The target is the small-conductance mechanosensitive channel of Pseudomonas amygdali, represented by a sequence that may be a single domain of the protein. The site combines an exposed strand edge and its neighboring sheet with an adjacent helical surface, and the binder is a 93-residue minibinder. All structures and binding effects described here are computed, and none has been tested by experiment.

Target sequence: MLNLVGNNKIFSDTIINFSSNDFRSVELTAILPGTADEQAIIPRLKDQIARLPNVLSSPAVDVHLSSTTADFITLSVRPYCHNNHYDSVHRQTLALIRALMLNMS

Starting binder sequence: GGSRTININIRLTDDGTVITYDINIHIDEDGDITTTLDVTIDDDDGSPDVQVTVIKDRKDIFVIIDDDDRDIVIFIPDSDDVSTTDDVDFVIQ

This is the structural model for those sequences.
């Protein structure tokens, strides 16, 4: 009947998890014309978003092709940030996507 | 110029729940924009906290659907011609 084994593991794991429990993803879906070159766009978006203030490097920004149709392609865009930076990262990521989309035309 | 009408129909499945967004955007000859949004959740009329922003940059239309936990961002290039009606249909999973 010993709390010692569980307590040591629980406290050690709990301390490590405190820093990771304070982050979230911003969730964006970008719909582009089917003529867009996603192979060029995806790494460019990843790089630009990763340079934004308060975007975490771990977990890394996730940008990937999620679906295609005859006329459109769909990208999933997920930067990660601490909760207190969500609003600023959200607005800045949206501005980057808008700027990229407007430069494609 | 002419007028432009854009009909956007999005069907999104989120953890087994089907959400539809039906958006009508009308841009008259003066450039004035009128937007309506209808949302359904599993075929019932929904009234979630959803905001639609329509940005016209010269000839191009940029549509943002802001649904608390996610945004759907759509770039619609302008038509070269006068009065157009565009239908934009998506399925997102």
């Amino acid at each position: 009947m010993l709390n010692l084994v569980g307590n040591n593991k629980i406290f050690s794991d709990t301390i490590i998890n405190f820093s990771s429990n304070d982050f979230r993803s911003v969730e964006l879906t970008a719909i582009l014309p089917g003529t867009a070159d996603e192979q060029a766009i995806i790494p460019r978006l990843k790089d630009q978003i990763a340079r934004l203030p308060n975007v975490l490097s771990s977990p890394a920004v996730d940008v990937h092709l999620s679906s295609t149709t005859a006329d459109f392609i769909t990208l999933s865009v997920r930067p990660y940030c601490h909760n207190n930076h969500y609003d600023s990262v959200h607005r800045q990521t949206l501005a980057l996507i808008r700027a990229l989309m407007l430069n494609m035309s | 110029g002419g007028s432009r009408t854009i009909n956007i129909n999005i069907r999104l499945t989120d953890d087994g729940t089907v959400i539809t967004y039906d958006i009508n955007i009308h841009i008259d000859e003066d450039g004035d924009i009128t937007t309506t949004l209808d949302v359904t959740i599993d075929d019932d009329d929904g009234s979630p906290d959803v905001q639609v922003t329509v940005i016209k940059d010269r000839k191009d239309i940029f549509v943002i659907i802001d649904d608390d936990d996610r945004d759907i961002v759509i770039f619609i290039p302008d038509s070269d011609d006068v009065s157009t009606t565009d239908d934009v249909d998506f399925v997102i999973q």

In the starting model, binder D71, V73 and F75 in strand 6 form backbone hydrogen bonds with target E27, T29 and I31. Binder strands 4 and 5 face the helix around target R98 and M101, while strand 7 lies over target I31 and F72. Every substitution is made in the binder, and each trial is compared with the running best, initially this design.

Trial 1 makes Q51->E in strand 4 and D86->F in strand 7, where neither original residue has a steady contact with the target. Predicted binding is improved, and both substitutions are carried forward. E51 still has no steady contact, but F86 packs against target F72. Binder I72 and V88 also reach target I31, while binder F90 shifts from target I31 and F72 toward T29. The new aromatic packing is the likeliest source of the gain, although it is not tested alone.

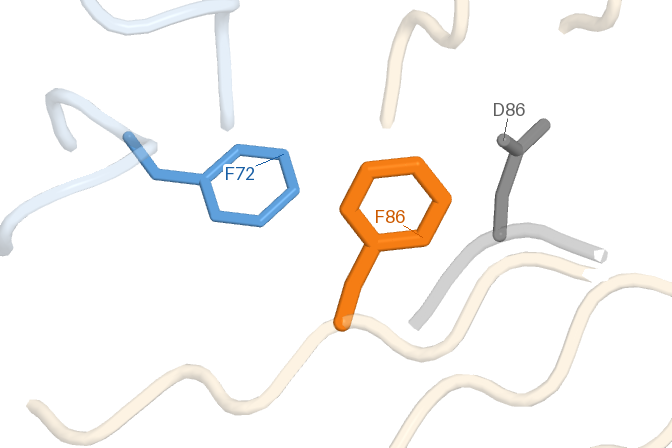
D86->F near target F72, with the old binder laid onto the new pose, the old side chain gray, the new one orange and target residues blue. Here and below, any dashes link polar atoms that lie close in one sampled model; a bond that most other predictions lack is treated as absent in the text.

Trial 2 combines V73->Q and F75->M in strand 6. Both original side chains rest on target M101, and F75 also touches target P33 and L102. The predicted effect is strongly negative. No reliable pose emerges, so new contacts cannot be assigned; a polar amide in place of valine may be poorly suited to this greasy surface.

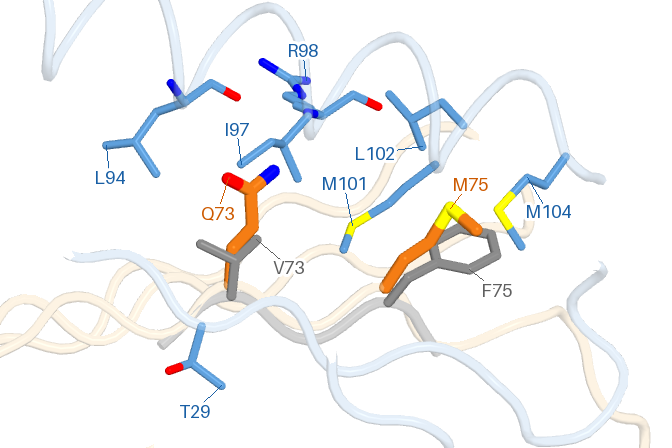
V73->Q and F75->M laid onto the earlier pose, near target T29, L94, M101 and L102.

Trial 3 introduces D89->H and I92->D. Strand 7 residue D89 only grazes target S67 and T69, and loop residue I92 has no steady partner. Predicted binding is essentially unchanged. H89 brushes target S67 and D92 brushes target R78, which suggests that both are too peripheral to matter much.

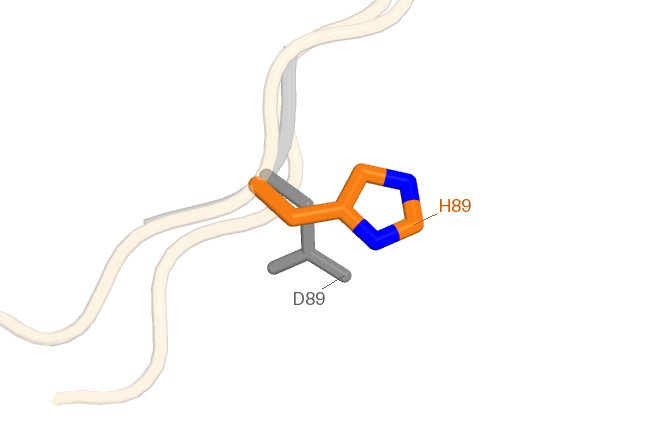
D89->H, with no target residue close enough to be drawn.

Trial 4 pairs D71->E with F75->W. The aspartate packs against target L28 and H90 and hydrogen-bonds to that histidine, while the phenylalanine covers target P33, M101 and L102. The variant comes out behind in the prediction. E71 keeps the same partners, and W75 exchanges target L102 for M104 and S105. The larger side chains may fit less comfortably, but the contacts show no clear defect.

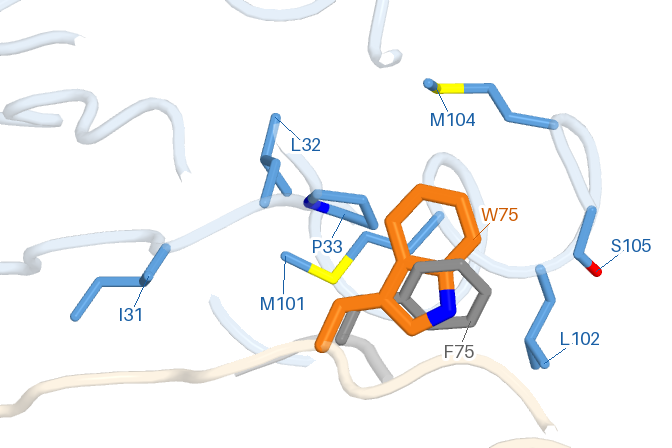
F75->W among target P33, M101, L102, M104 and S105.

Trial 5 makes V88->M and F90->Y in strand 7, where the valine touches target I31 and F72 and the phenylalanine touches target T29 and T74. Predicted binding is reduced. M88 retains its partners, Y90 trades target T74 for I31, and binder D60 loses its hydrogen bond to target S105. Extra bulk over the sheet may shift the binder slightly.

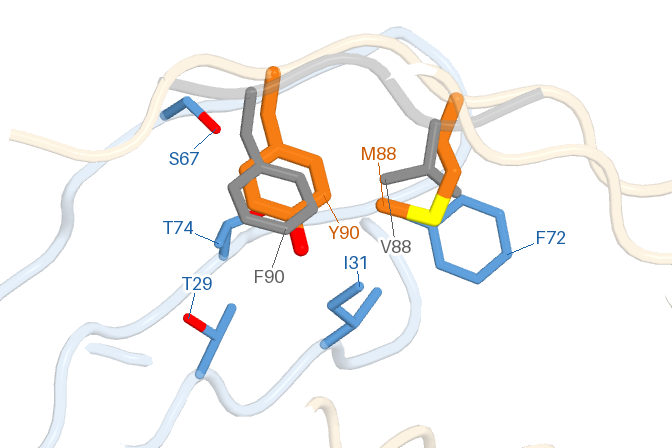
F90->Y and V88->M beside target T29, I31, F72 and T74.

Trial 6 tests I74->M, in strand 6 against target I31, together with F90->L, against target T29 and T74. The predicted effect is positive, and this variant becomes the running best. M74 now spans target I31 and F72, and L90 adds target I31 to the earlier partners. A flexible methionine and a smaller leucine plausibly fit the hydrophobic sheet face more closely, though their contributions cannot be separated.

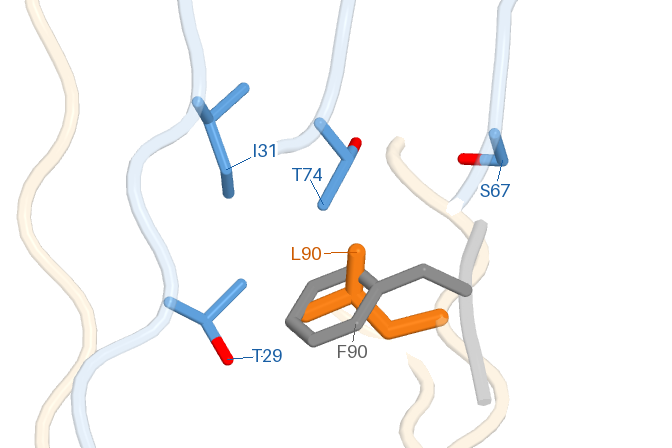
F90->L near target T29, I31 and T74.

Trial 7 combines I55->D in strand 4 with V73->L. The isoleucine lies against target R98, and in the running best the valine touches target A30 and L94. Predicted binding stays about level. D55 forms a salt bridge with target R98, L73 contacts target L28, L94 and I97, and binder F75 gains target L102. The salt bridge may simply compensate for the packing it replaces, while leucine preserves the aliphatic character of position 73.

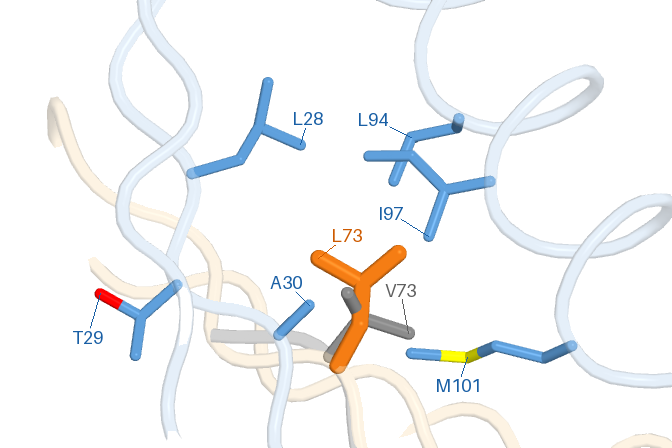
V73->L among target L28, A30, L94 and I97.

Trial 8 makes D57->I in strand 4 and F62->D in strand 5. D57 has a salt bridge to target R98 and touches L102, while F62 packs across target R98, M101 and L102. The design falls far behind in the prediction. I57 keeps only target L102, and D62 takes over the salt bridge but loses the ring's packing. Replacing a broad hydrophobic cover on the helix with a charge is the likely cost.

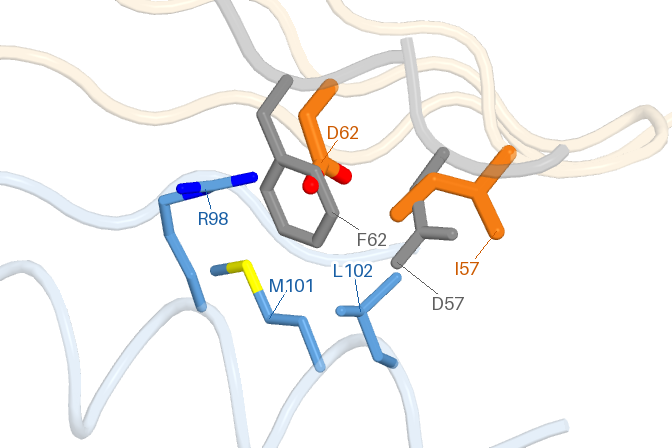
F62->D and D57->I facing target R98, M101 and L102.

Trial 9 introduces I64->L in strand 5 and D87->I in strand 7, where the original residues barely reach target L94 and F72, respectively. The predicted effect is neutral. L64 settles against target L94 and I87 remains marginal, so this modest added packing appears insufficient to make a difference.

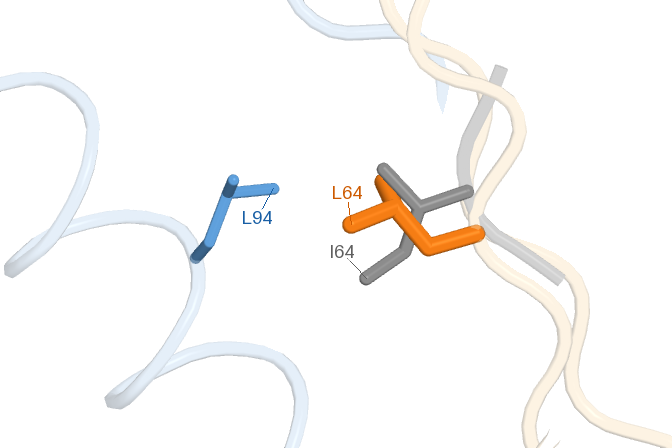
I64->L next to target L94.

Trial 10 pairs I55->V, beside target R98, with L90->Q, over target T29, I31 and T74. Predicted binding is reduced. V55 keeps its contact, whereas Q90 hydrogen-bonds to target S67 and retains T74 but leaves T29 and I31. Binder V73 and F75 pick up target M101 and M104, respectively, yet these gains probably do not repay the lost packing on the sheet.

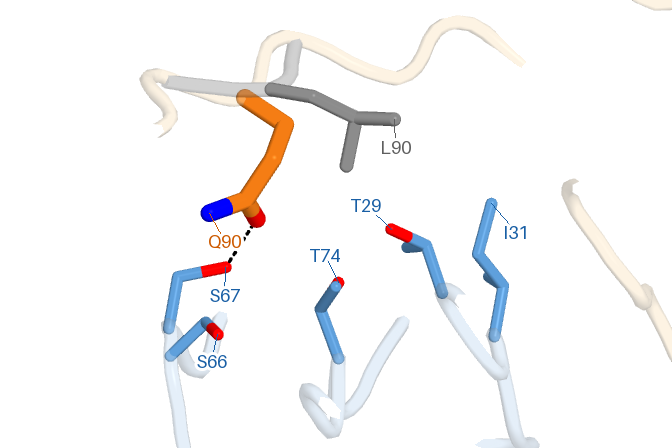
L90->Q near target T29, I31, S67 and T74.

Trial 11 makes I64->E and M74->Y, replacing a residue that grazes target L94 and one that spans target I31 and F72. The predicted effect is negative. E64 only skims target L94 and R98, Y74 loses target F72, and binder D71 loses its backbone bond to target E27. The rigid ring may disturb the strand pairing, although the new charge near a leucine could also contribute.

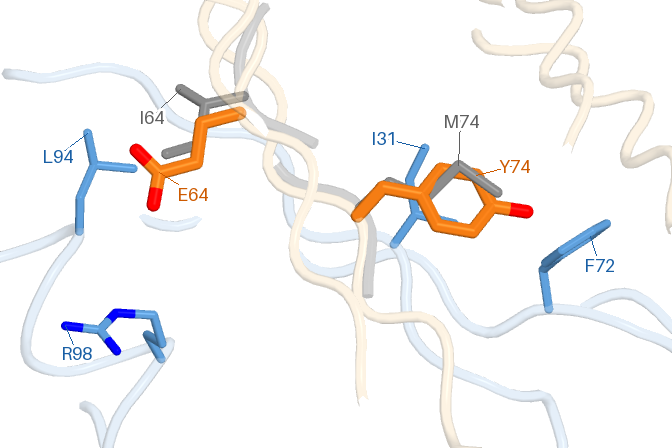
M74->Y and I64->E with target I31, F72, L94 and R98.

Trial 12 tests R70->K in strand 6 and Q93->M at the chain end, where the original residues lightly touch target E27 and R78, respectively. Predicted binding is effectively unchanged. K70 has no steady partner and M93 still just reaches target R78, consistent with positions on the rim of the interface.

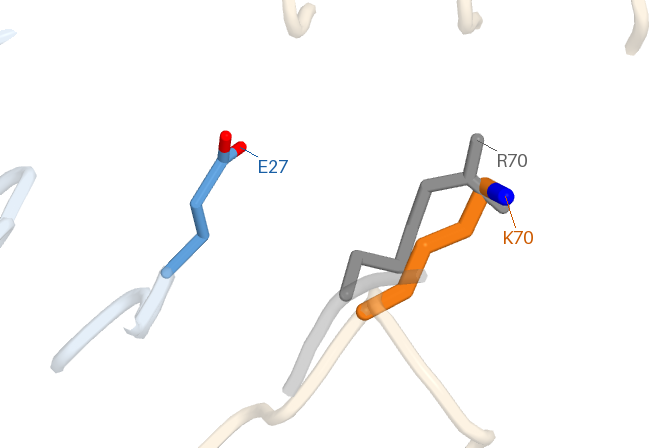
R70->K near target E27.

Trial 13 combines F75->P and V88->I. The phenylalanine bonds through its backbone to target I31 and packs on P33 and M101; the valine touches target I31 and F72. Predicted binding is sharply reduced. I88 keeps its partners, but P75 loses the backbone bond and target P33, and binder D57, P77 and L90 also shed contacts. Proline lacks an amide hydrogen and distorts strands, so it probably breaks this end of the shared sheet.

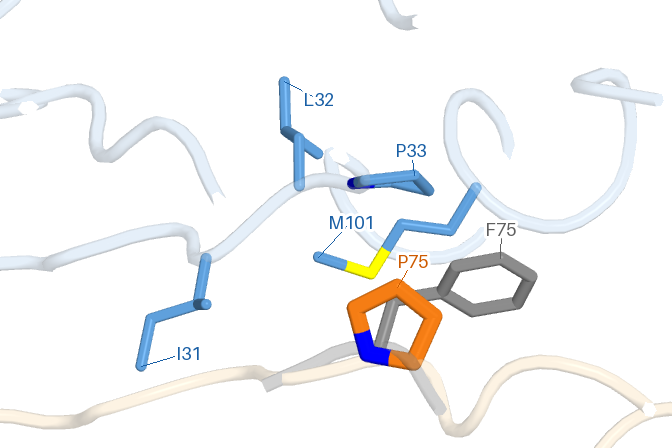
F75->P beside target I31, L32, P33 and M101.

Trial 14 makes D71->M and F75->K, altering the residues that meet target L28 and H90 at one end of the paired strand and target P33 and M101 at the other. The variant comes out roughly even in the prediction. Both positions keep their backbone bonds. M71 gives up the hydrogen bond to target H90 but reaches L94, and K75 still packs on target P33 and M101, presumably through its aliphatic stem. Neither original side chain seems indispensable, although opposing effects could cancel.

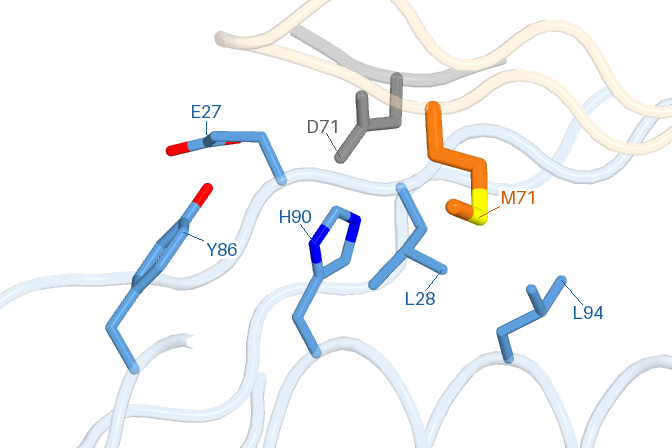
D71->M among target E27, L28, H90 and L94.

Trial 15 introduces D57->R, at the salt bridge with target R98, and M74->Q, over target I31 and F72. The predicted effect is strongly negative, and the binder cannot be placed with confidence. Repulsion between the arginines and a polar amide on a hydrophobic patch are both plausible causes.

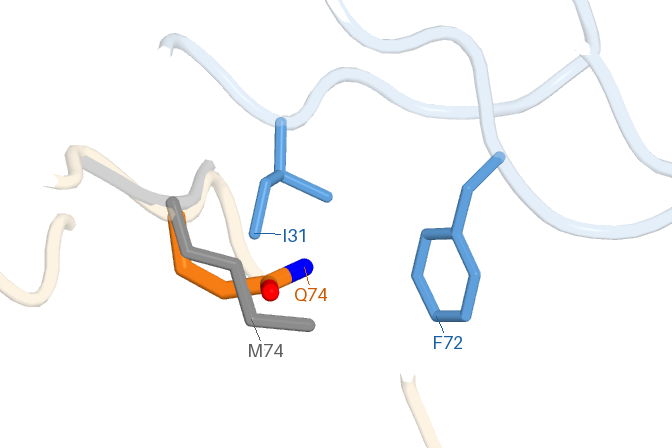
M74->Q laid onto the earlier pose, near target I31 and F72.

Trial 16 pairs I10->E in strand 1, which barely reaches target I31, with V88->I, which lies on target I31 and F72. The variant comes out behind in the prediction. Both positions keep the same partners, so the contacts do not explain the loss.

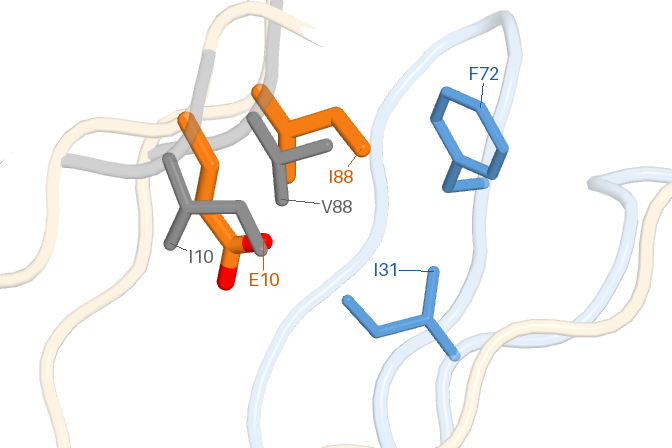
V88->I and I10->E near target I31 and F72.

Trial 17 makes D57->E and V73->Y, where the aspartate meets target R98 and L102 and the valine meets target A30 and L94. Predicted binding is reduced. E57 keeps target L102 but loses the salt bridge, while Y73 leaves target A30 and extends along L94, I97 and R98. The ring may be too large for the space between strand and helix, and the lost charge pair may add to the cost.

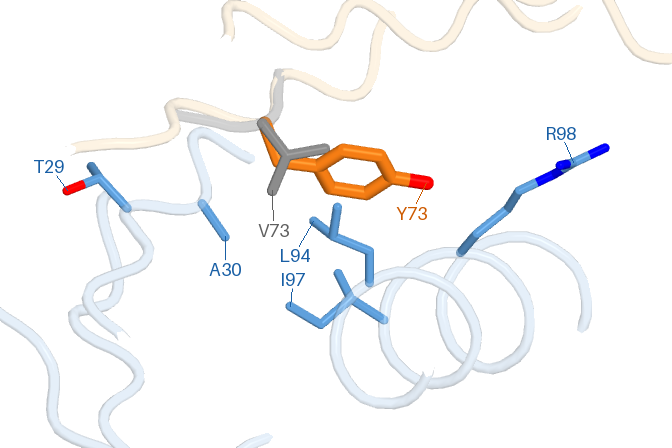
V73->Y with target A30, L94, I97 and R98.

Trial 18 combines T17->I in strand 2, which has no steady target contact, with V73->N, against target A30 and L94. The design comes out far behind in the prediction, with no dependable pose. The parallel with trial 2 suggests that a polar amide is poorly tolerated at position 73, although neither trial isolates it.

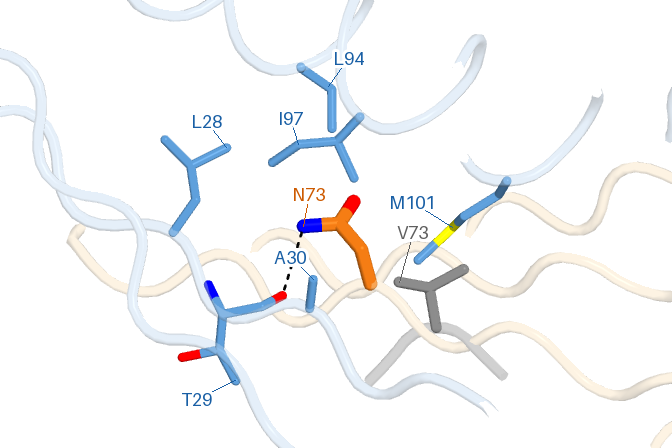
V73->N near target L28, A30, L94, I97 and M101.

Trial 19 makes D57->W and I64->F, replacing the aspartate that meets target R98 and L102 and the isoleucine that grazes target L94. Predicted binding is greatly improved, and both substitutions are kept. W57 packs on target L102 and makes a backbone hydrogen bond to S105, while F64 covers target L94 and R98. Binder R58 and F62 also engage target S105, F62 leaves R98, and binder V73 gains target M101. Broad aromatic coverage of the helix apparently outweighs the lost salt bridge, though neither ring can be credited alone.

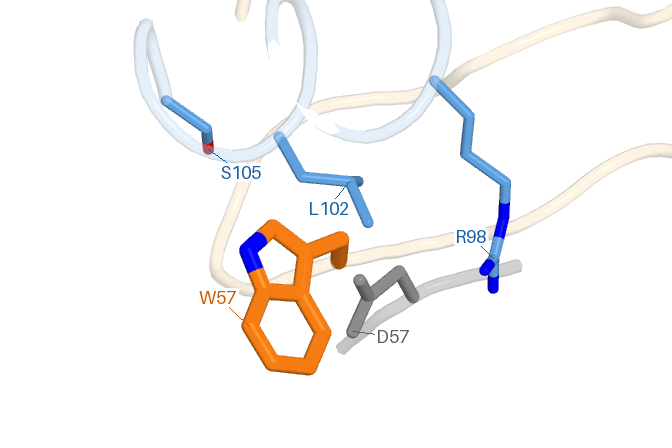
D57->W beside target R98, L102 and S105.

This variant is the best overall. It carries Q51->E, D57->W, I64->F, I74->M, D86->F and F90->L, has a confidently modeled interface, and comes out far ahead of the starting design in the prediction.

Final binder sequence: GGSRTININIRLTDDGTVITYDINIHIDEDGDITTTLDVTIDDDDGSPDVEVTVIKWRKDIFVFIDDDDRDIVMFIPDSDDVSTTFDVDLVIQ

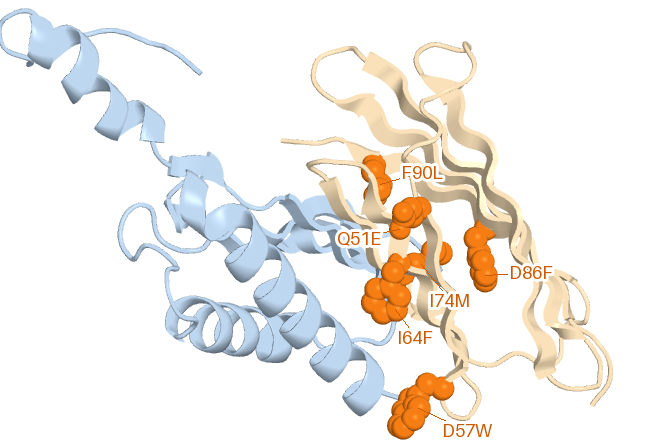
The final complex, with the target pale blue, the binder pale orange and side chains that differ from the start as orange spheres.

The predictions favor a binder that extends the target's sheet and covers the hydrophobic surfaces on either side. Binder positions 71, 73 and 75 carry the backbone pairing with target E27, T29 and I31. Position 73 is best served by a compact aliphatic residue, whereas 71 and 75 appear more permissive. Toward the helix, the favored arrangement is aromatic, with binder W57, F62 and F64 covering target L94, R98, M101 and L102. Over the sheet, it is binder M74, F86, V88 and L90 against target T29, I31, F72 and T74.

Because substitutions are tested in pairs, the cautions are inferences. The predictions disfavor proline in the paired strand, polar amides at binder positions 73, 74 and 90, tyrosine at those same positions, and an acid in place of F62. A new salt bridge to target R98 brings no predicted gain when it displaces packing, and changes at rim positions 70, 89, 92 and 93 offer little.